Swapping Side Chains on a Minibinder for Glutamyl-tRNA Synthetase

The target is glutamyl-tRNA synthetase from Gammaproteobacteria, possibly a single domain of it.

Target sequence: MARQPLEVVRDKLAAISDWTAENVHHAIQATADELEVGMGKVGMPLRVAVTGVGQSPALDVTVHAIGKSRSVDRINKALAFIAEREGQAS

Starting binder: SPELFAYDEEEKAEFAELIDLFEPEDFEILSKVMSEEELSSSLKFTLDFLISNGFLDYAKRFINRYRPIMESAGIYEEYLKRLAELQ

Predicted complex (target, then binder):
């Protein structure tokens, strides 16, 4: 359920050349647009995966301050967990 | 905002699992980018989510994992009491 939003936003975040809060916001929006869902359907999985909390200051600012490399690594850890669980559920 | 609370039960359980992946060391960067008040609010919200949705084992793990931060913020005893009352 969080897998697809996390995969798409991870790829868009990784592709950012100029790491700014504005470009982080654009990556989140582009993910929501691609998946045809509201921003919240991307933002909540991303917030939990990157920060470990369900509420925080503005997500784009928080992700920017955490940094690209750490954010991508944390998304990958979340995706690895989801993949492991899905393989066991089958 | 109740955004996290608006998800269905299966989605909420997934979020609880993802929250549980974090270790105290993972929060070190958050203390550098958030005020103590902001971090306290984030921890309270997250713990309220876990408790209110019946994820009590995850809630117990969360409070034990982040006890020093919660004690510093003055909220540890409040939540410890809530968990004890639910057992």
């Amino acid at each position: 359920m969080a897998r697809q939003p996390l995969e798409v936003v991870r790829d868009k975040l990784a592709a950012i050349s100029d790491w700014t809060a504005e470009n982080v916001h654009h990556a989140i929006q582009a993910t929501a647009d691609e998946l045809e869902v509201g921003m919240g359907k991307v933002g909540m999985p991303l917030r939990v995966a990157v920060t470990g909390v369900g509420q925080s200051p503005a997500l784009d600012v928080t992700v920017h301050a955490i940094g690209k490399s750490r954010s991508v690594d944390r998304i990958n850890k979340a995706l690895a967990f989801i993949a492991e669980r899905e393989g066991q559920a089958s | 905002s109740p955004e996290l609370f608006a998800y269905d039960e299966e989605e909420k359980a997934e979020f609880a699992e993802l929250i549980d992946l974090f270790e105290p060391e993972d929060f070190e960067i958050l203390s550098k980018v958030m005020s103590e008040e902001e971090l306290s609010s984030s921890l309270k919200f997250t713990l309220d989510f876990l408790i209110s949705n019946g994820f009590l084992d995850y809630a117990k793990r969360f409070i034990n994992r982040y006890r020093p931060i919660m004690e510093s913020a003055g909220i540890y005893e409040e939540y410890l009491k809530r968990l004890a009352e639910l057992q």

Every structure and outcome here is computed, and none is measured in an experiment.

Problem: What does A6Q/E14Q/F22H/M34Y do to the starting binder? Ala6 has no lasting contact. On the target, Glu14 engages Ala2 and Arg85, Phe22 lies against Ala49 through Gly52 and Arg74, and Met34 covers Ser56 and Pro57.

Solution: The design is predicted to bind better and becomes the template for further swaps. His22 hydrogen-bonds to the target backbone at Val48 and Ala49, and Tyr34 to target Thr62. Gln14 gives up the Arg85 salt bridge, and Gln6 stays free. Rings that both pack and hydrogen-bond may explain the gain, though no swap is isolated.

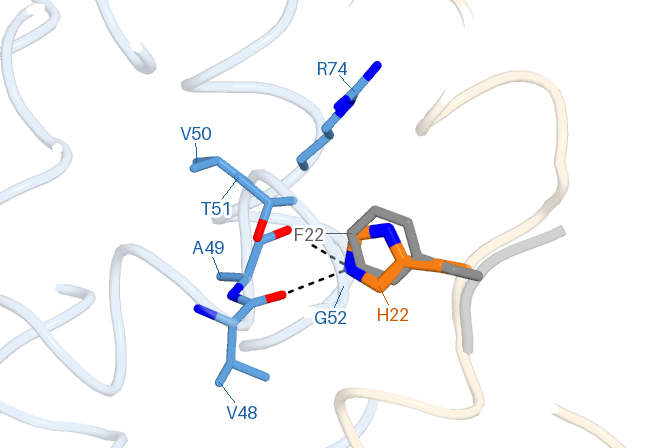
F22H beside target Val48 through Gly52 and Arg74, with the old side chain gray, the new one orange and the target blue. In every panel, a dashed line is a polar contact in that particular model; the text follows the consensus of the predictions, so the two can differ.

Problem: How does Q14E/H22F/I29A/Y34M fare? Gln14, His22 and Tyr34 hydrogen-bond to target Ala2, Val48/Ala49 and Thr62 respectively, while Ile29 contacts target Ile66 and Arg70.

Solution: Predicted binding is far worse. The Arg85 salt bridge returns, but Phe22 and Met34 lack their predecessors' hydrogen bonds, and Ala29 falls short of Ile66. The restored charge pair apparently cannot compensate.

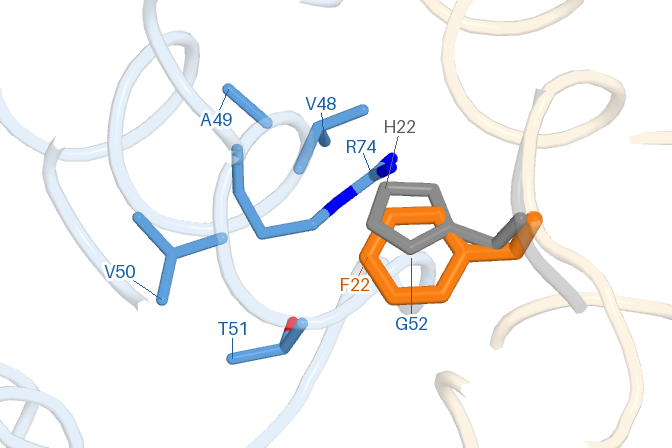
H22F with target Val48 through Gly52 and Arg74.

Problem: What about L4Y/T46S? Leu4 rests on target Met44, and Thr46 touches target Val53 and hydrogen-bonds to the Gly54 backbone.

Solution: The pair is predicted to be very harmful. Ser46 keeps both partners, while Tyr4 leaves Met44. That lost hydrophobic contact may matter, as may threonine's missing methyl group.

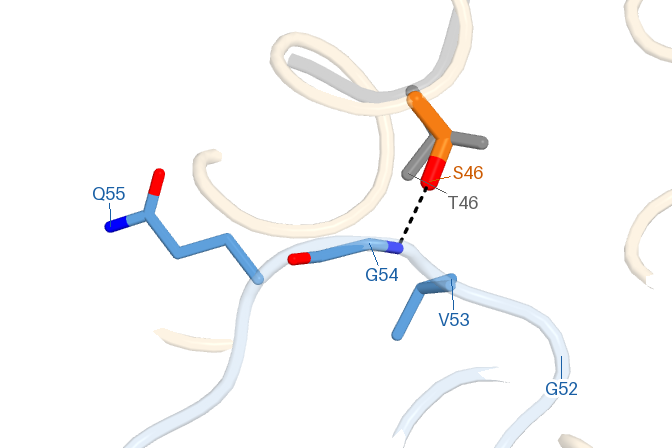
T46S with target Gly52 through Gln55.

Problem: What follows from L18Y/H22L/L30T/F62D? On the target, Leu18 meets Ala78 and Ile82, His22 bonds to Val48 and Ala49, Leu30 meets Thr51 and Ile66, and Phe62 grazes Gly52 and Val53.

Solution: This design is predicted to bind far worse, and no reliable complex emerges. Leucine cannot make histidine's side-chain hydrogen bonds, and the other swaps put polar groups in hydrophobic places, so several causes are plausible.

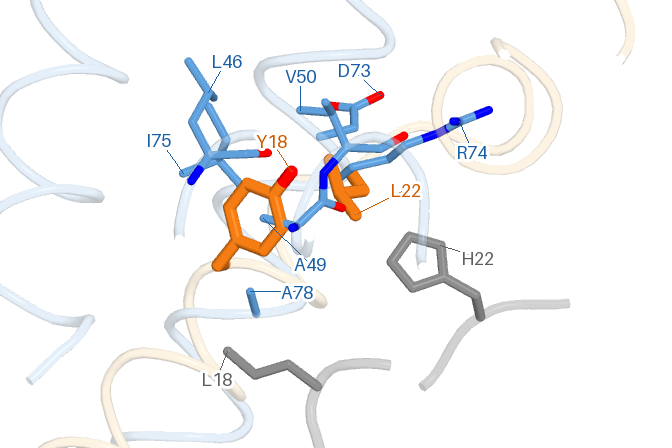
H22L and L18Y overlaid on the template's pose, near target Ala49, Val50, Arg74 and Ala78.

Problem: What is the effect of Q14G/S42A? Gln14 contacts target Met1 and Ala2, while Ser42 touches target Val53 and hydrogen-bonds to Gln55.

Solution: These swaps are predicted to be harmful. Gly14 makes no lasting contact, and Ala42 touches Val53 and Gln55 without hydrogen bonding. The missing hydroxyl probably costs something, and glycine may also loosen the binder's first helix.

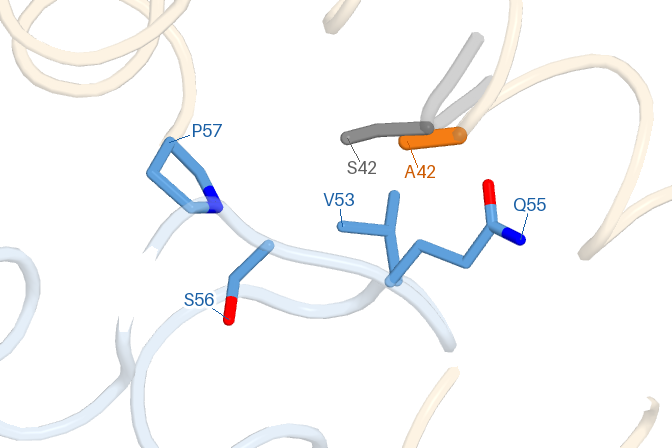
S42A with target Val53, Gln55, Ser56 and Pro57.

Problem: How does L4F/Q14E/F27V/F45I compare? The old residues touch target Met44, Met1/Ala2, Val53 and Gly54/Gln55, in that order.

Solution: It is predicted to bind worse. Phe4 adds target Gly54 and Glu14 pairs with Arg85, but Val27 loses Val53 and Ile45 retains only Gln55. Smaller, branched side chains may cover this target loop less well than rings do.

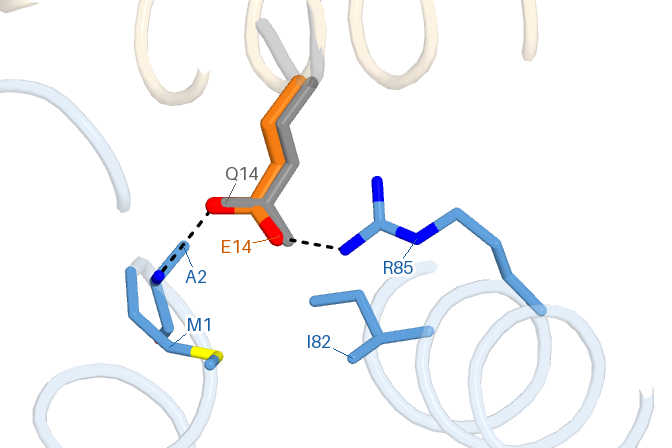
Q14E with target Met1, Ala2, Ile82 and Arg85.

Problem: What happens with L4A/L21M? Leu4 leans on target Met44, and Leu21 lies against target Phe81 while its backbone hydrogen-bonds to Lys77.

Solution: The prediction is for worse binding. Met21 spreads across target Lys77, Ala78 and Phe81 but lacks the hydrogen bond, and Ala4 misses Met44. The broader contact seemingly does not repay those losses.

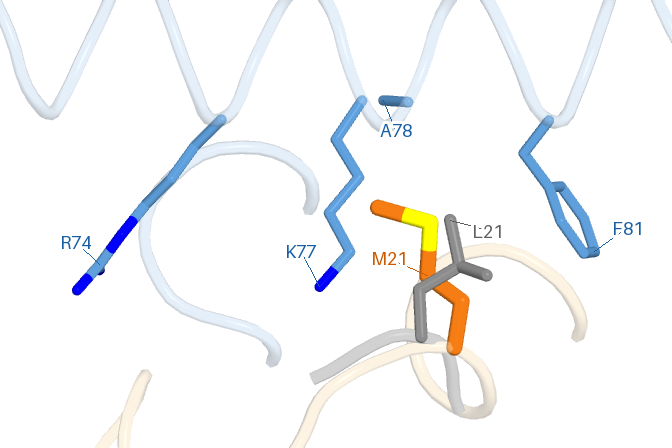
L21M with target Arg74, Lys77, Ala78 and Phe81.

Problem: What does V33L/F45Y bring? Val33 touches target Ala65, and Phe45 lies over target Gly54 and Gln55.

Solution: The pair is predicted to be helpful, and this design becomes the template. Both residues keep the same partners, so the contacts do not explain the gain. Leucine may suit the binder's helix better than valine, and tyrosine's hydroxyl may suit a solvent-exposed edge.

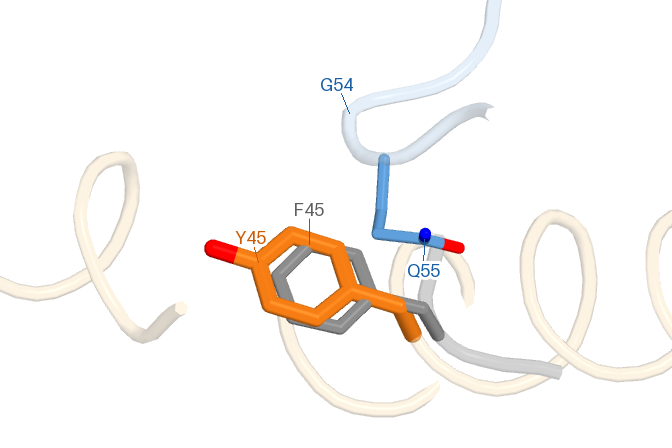
F45Y with target Gly54 and Gln55.

Problem: Where does H22W/D26Q lead? His22 nestles against target Val48 through Gly52, and Asp26 contacts target Arg74, hydrogen-bonding through its own backbone.

Solution: The design is predicted to bind worse. Gln26 trades its hydrogen bond for one to the target Thr51 backbone, and Trp22 holds no lasting contact. Tryptophan is probably too bulky for histidine's niche.

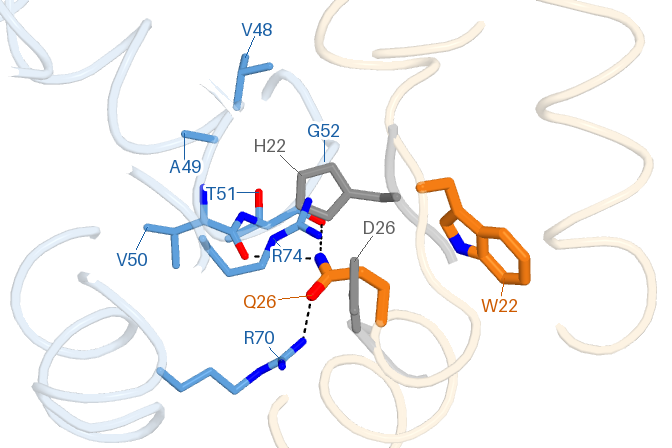
H22W and D26Q with target Val48 through Gly52, Arg70 and Arg74.

Problem: And L4S/L21Y? Leu4 now touches target Met44 and Gly54, while Leu21 meets target Lys77 and Phe81.

Solution: Much worse binding is predicted. Ser4 detaches, and Tyr21 keeps Phe81 but loses the Lys77 hydrogen bond. That bond comes from the binder's backbone, so its loss suggests a shift in how the helix sits.

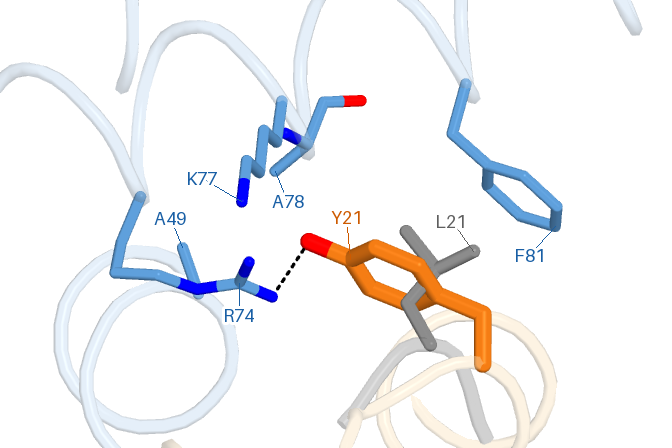
L21Y with target Ala49, Arg74, Lys77, Ala78 and Phe81.

Problem: What comes of L4I/E38D? Leu4 spans target Met44 and Gly54, and Glu38 rests against target Pro57.

Solution: These conservative swaps are predicted to be harmful. Asp38 still touches Pro57, and Ile4 keeps Met44 but not Gly54. Side-chain shape and reach may count even when the chemistry is preserved.

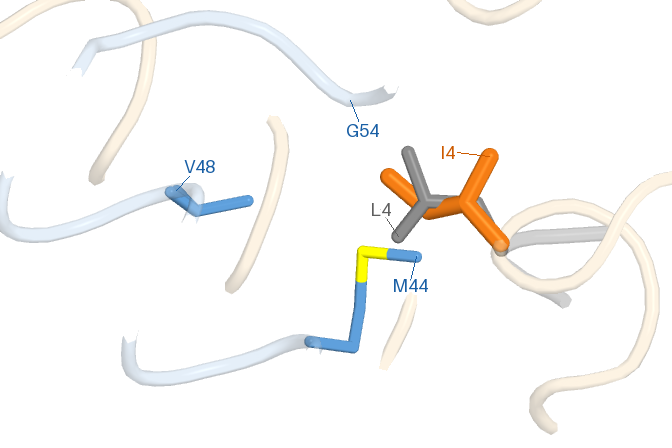
L4I with target Met44, Val48 and Gly54.

Problem: How does I19V/L43A perform? Ile19 contacts target Gly52, and Leu43 only brushes target Val53.

Solution: It is predicted to bind worse. Val19 keeps Gly52 and Ala43 loses its faint contact, which explains little. Binder Ile29 also slips off target Ile66, so the smaller side chains may disturb the binder's own packing.

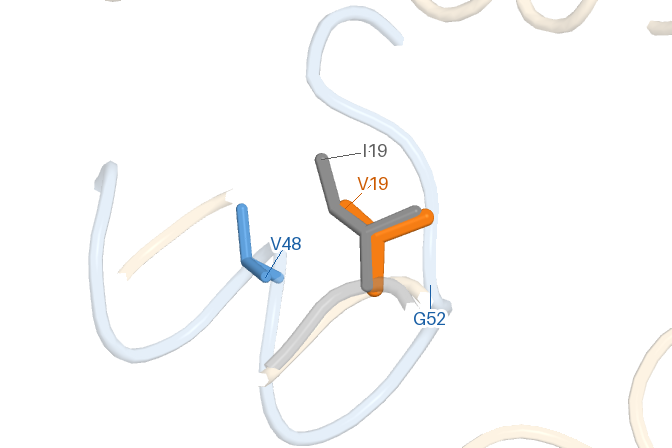
I19V with target Val48 and Gly52.

Problem: What does L4P/S42K do? Leu4 lies on target Met44 and Gly54, and Ser42 sits against target Val53 while hydrogen-bonding to Gln55.

Solution: The swaps are predicted to be severely harmful, leaving the binder without a dependable placement. A long, charged lysine may not fit where serine tucks against the loop, and proline could redirect the binder's N-terminus.

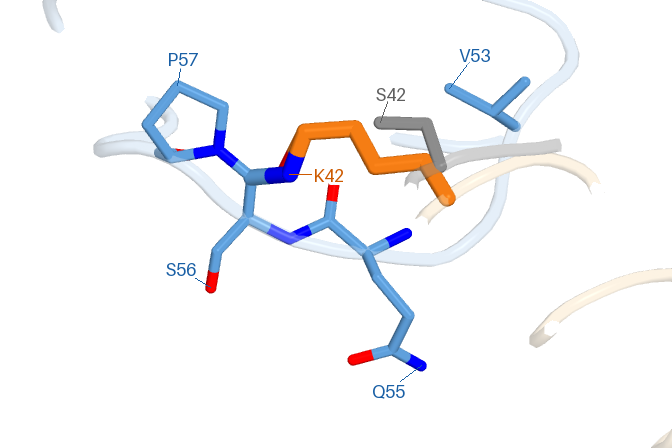
S42K with target Val53, Gln55, Ser56 and Pro57.

Problem: What should we expect of L21F/F62L? Leu21 engages target Lys77 and Phe81, whereas Phe62 scarcely reaches target Gly52 and Val53.

Solution: Predicted binding is far worse, and the arrangement of the complex is uncertain. A ring at binder position 21 may crowd the target helix, or Phe62 may be needed to support the binder's fold.

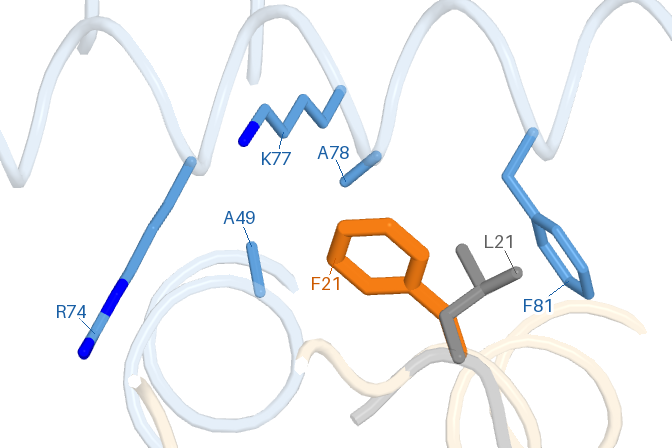
L21F with target Ala49, Arg74, Lys77, Ala78 and Phe81.

Problem: How about E17Q/I29A/Y34S/Y45G? Glu17 forms a salt bridge with target Arg85 and touches Phe81. Ile29 covers target Ile66 and Arg70, Tyr34 covers Ser56, Pro57 and Thr62, and Tyr45 covers Gly54 and Gln55.

Solution: This design is predicted to bind far worse, with no trustworthy docking. Removing a charge and so much bulk together probably strips away too much of the interface.

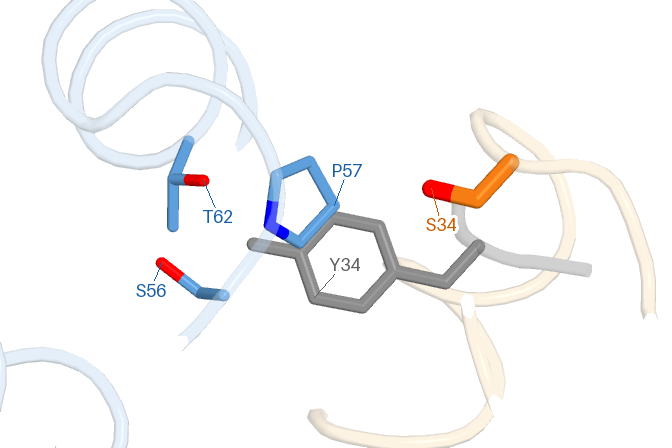
Y34S with target Ser56, Pro57 and Thr62.

Problem: What results from L4K/E11Q/E17Q/Y45W? On the target, Leu4 touches Met44 and Gly54, Glu11 touches Met1, Glu17 meets Phe81 and Arg85, and Tyr45 meets Gly54 and Gln55.

Solution: The set is predicted to be harmful. Gln11 keeps Met1 and Trp45 extends to target Met44, but Lys4 disengages and Gln17 forfeits the salt bridge. Those losses likely outweigh the larger ring's reach.

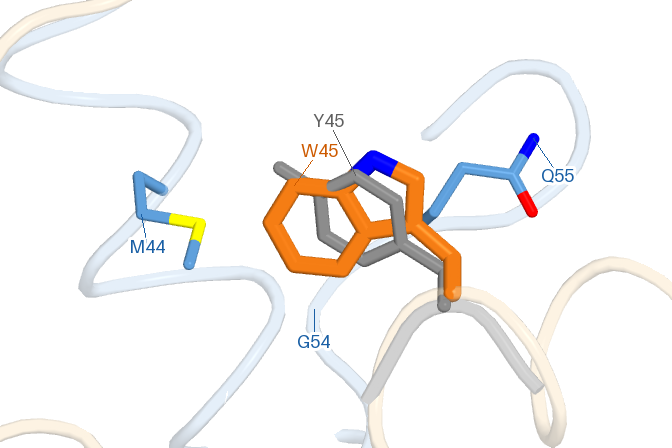
Y45W with target Met44, Gly54 and Gln55.

Problem: What does Y34M/Y45F change? Tyr34 lies on target Ser56 and Pro57 and hydrogen-bonds to Thr62, while Tyr45 lies on target Gly54 and Gln55.

Solution: Binding is predicted to be worse. Phe45 keeps the same partners, but Met34 retains only Pro57. The contacts point toward position 34, although both swaps may contribute.

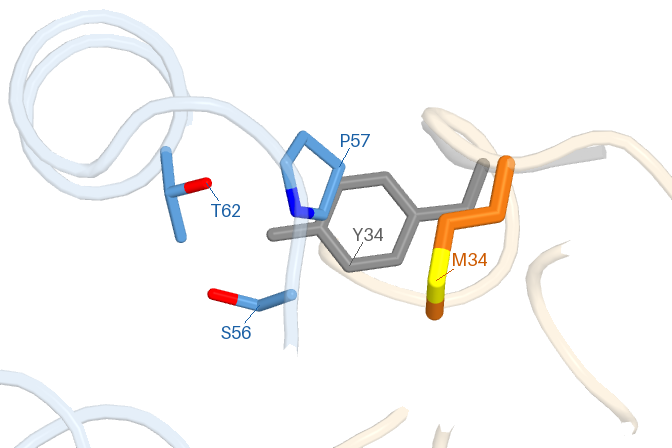
Y34M with target Ser56, Pro57 and Thr62.

The best design overall is the template carrying A6Q/E14Q/F22H/V33L/M34Y/F45Y. It is predicted to bind far better than the starting binder, and its interface is modelled with confidence.

Final binder: SPELFQYDEEEKAQFAELIDLHEPEDFEILSKLYSEEELSSSLKYTLDFLISNGFLDYAKRFINRYRPIMESAGIYEEYLKRLAELQ

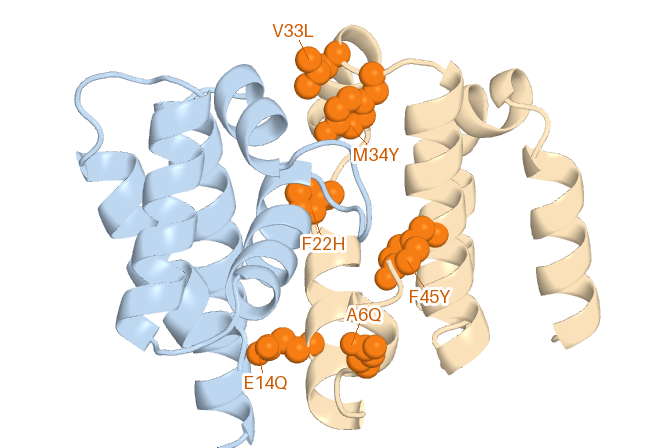
The final complex, with the target pale blue, the binder pale orange and side chains that differ from the start as orange spheres.

What does this target want? Since swaps always come in groups, each preference is an inference. Along target Val48 through Pro57, the predictions favor close packing combined with hydrogen bonds: a compact polar ring at binder position 22, as histidine provides, small hydroxyl residues at 42 and 46, and tyrosines at 34 and 45, with Tyr34 also reaching target Thr62.

Around these, they favor hydrophobic binder residues of the right shape: Leu4 on target Met44, Leu18 on Ala78 and Ile82, Leu21 on Phe81, Phe27 on Val53, and Ile29, Leu30 and Leu33 on the helix bearing Ala65 and Ile66. For target Arg85, the favored designs use binder Glu17 and leave position 14 neutral, as glutamine.

The predictions argue against replacing binder Leu4, placing rings at 21, putting tryptophan or purely hydrophobic residues at 22, and removing the hydroxyl at 42. They also discourage trimming binder Ile19, Leu43 or Phe62, which touch the target lightly but may hold the binder in shape.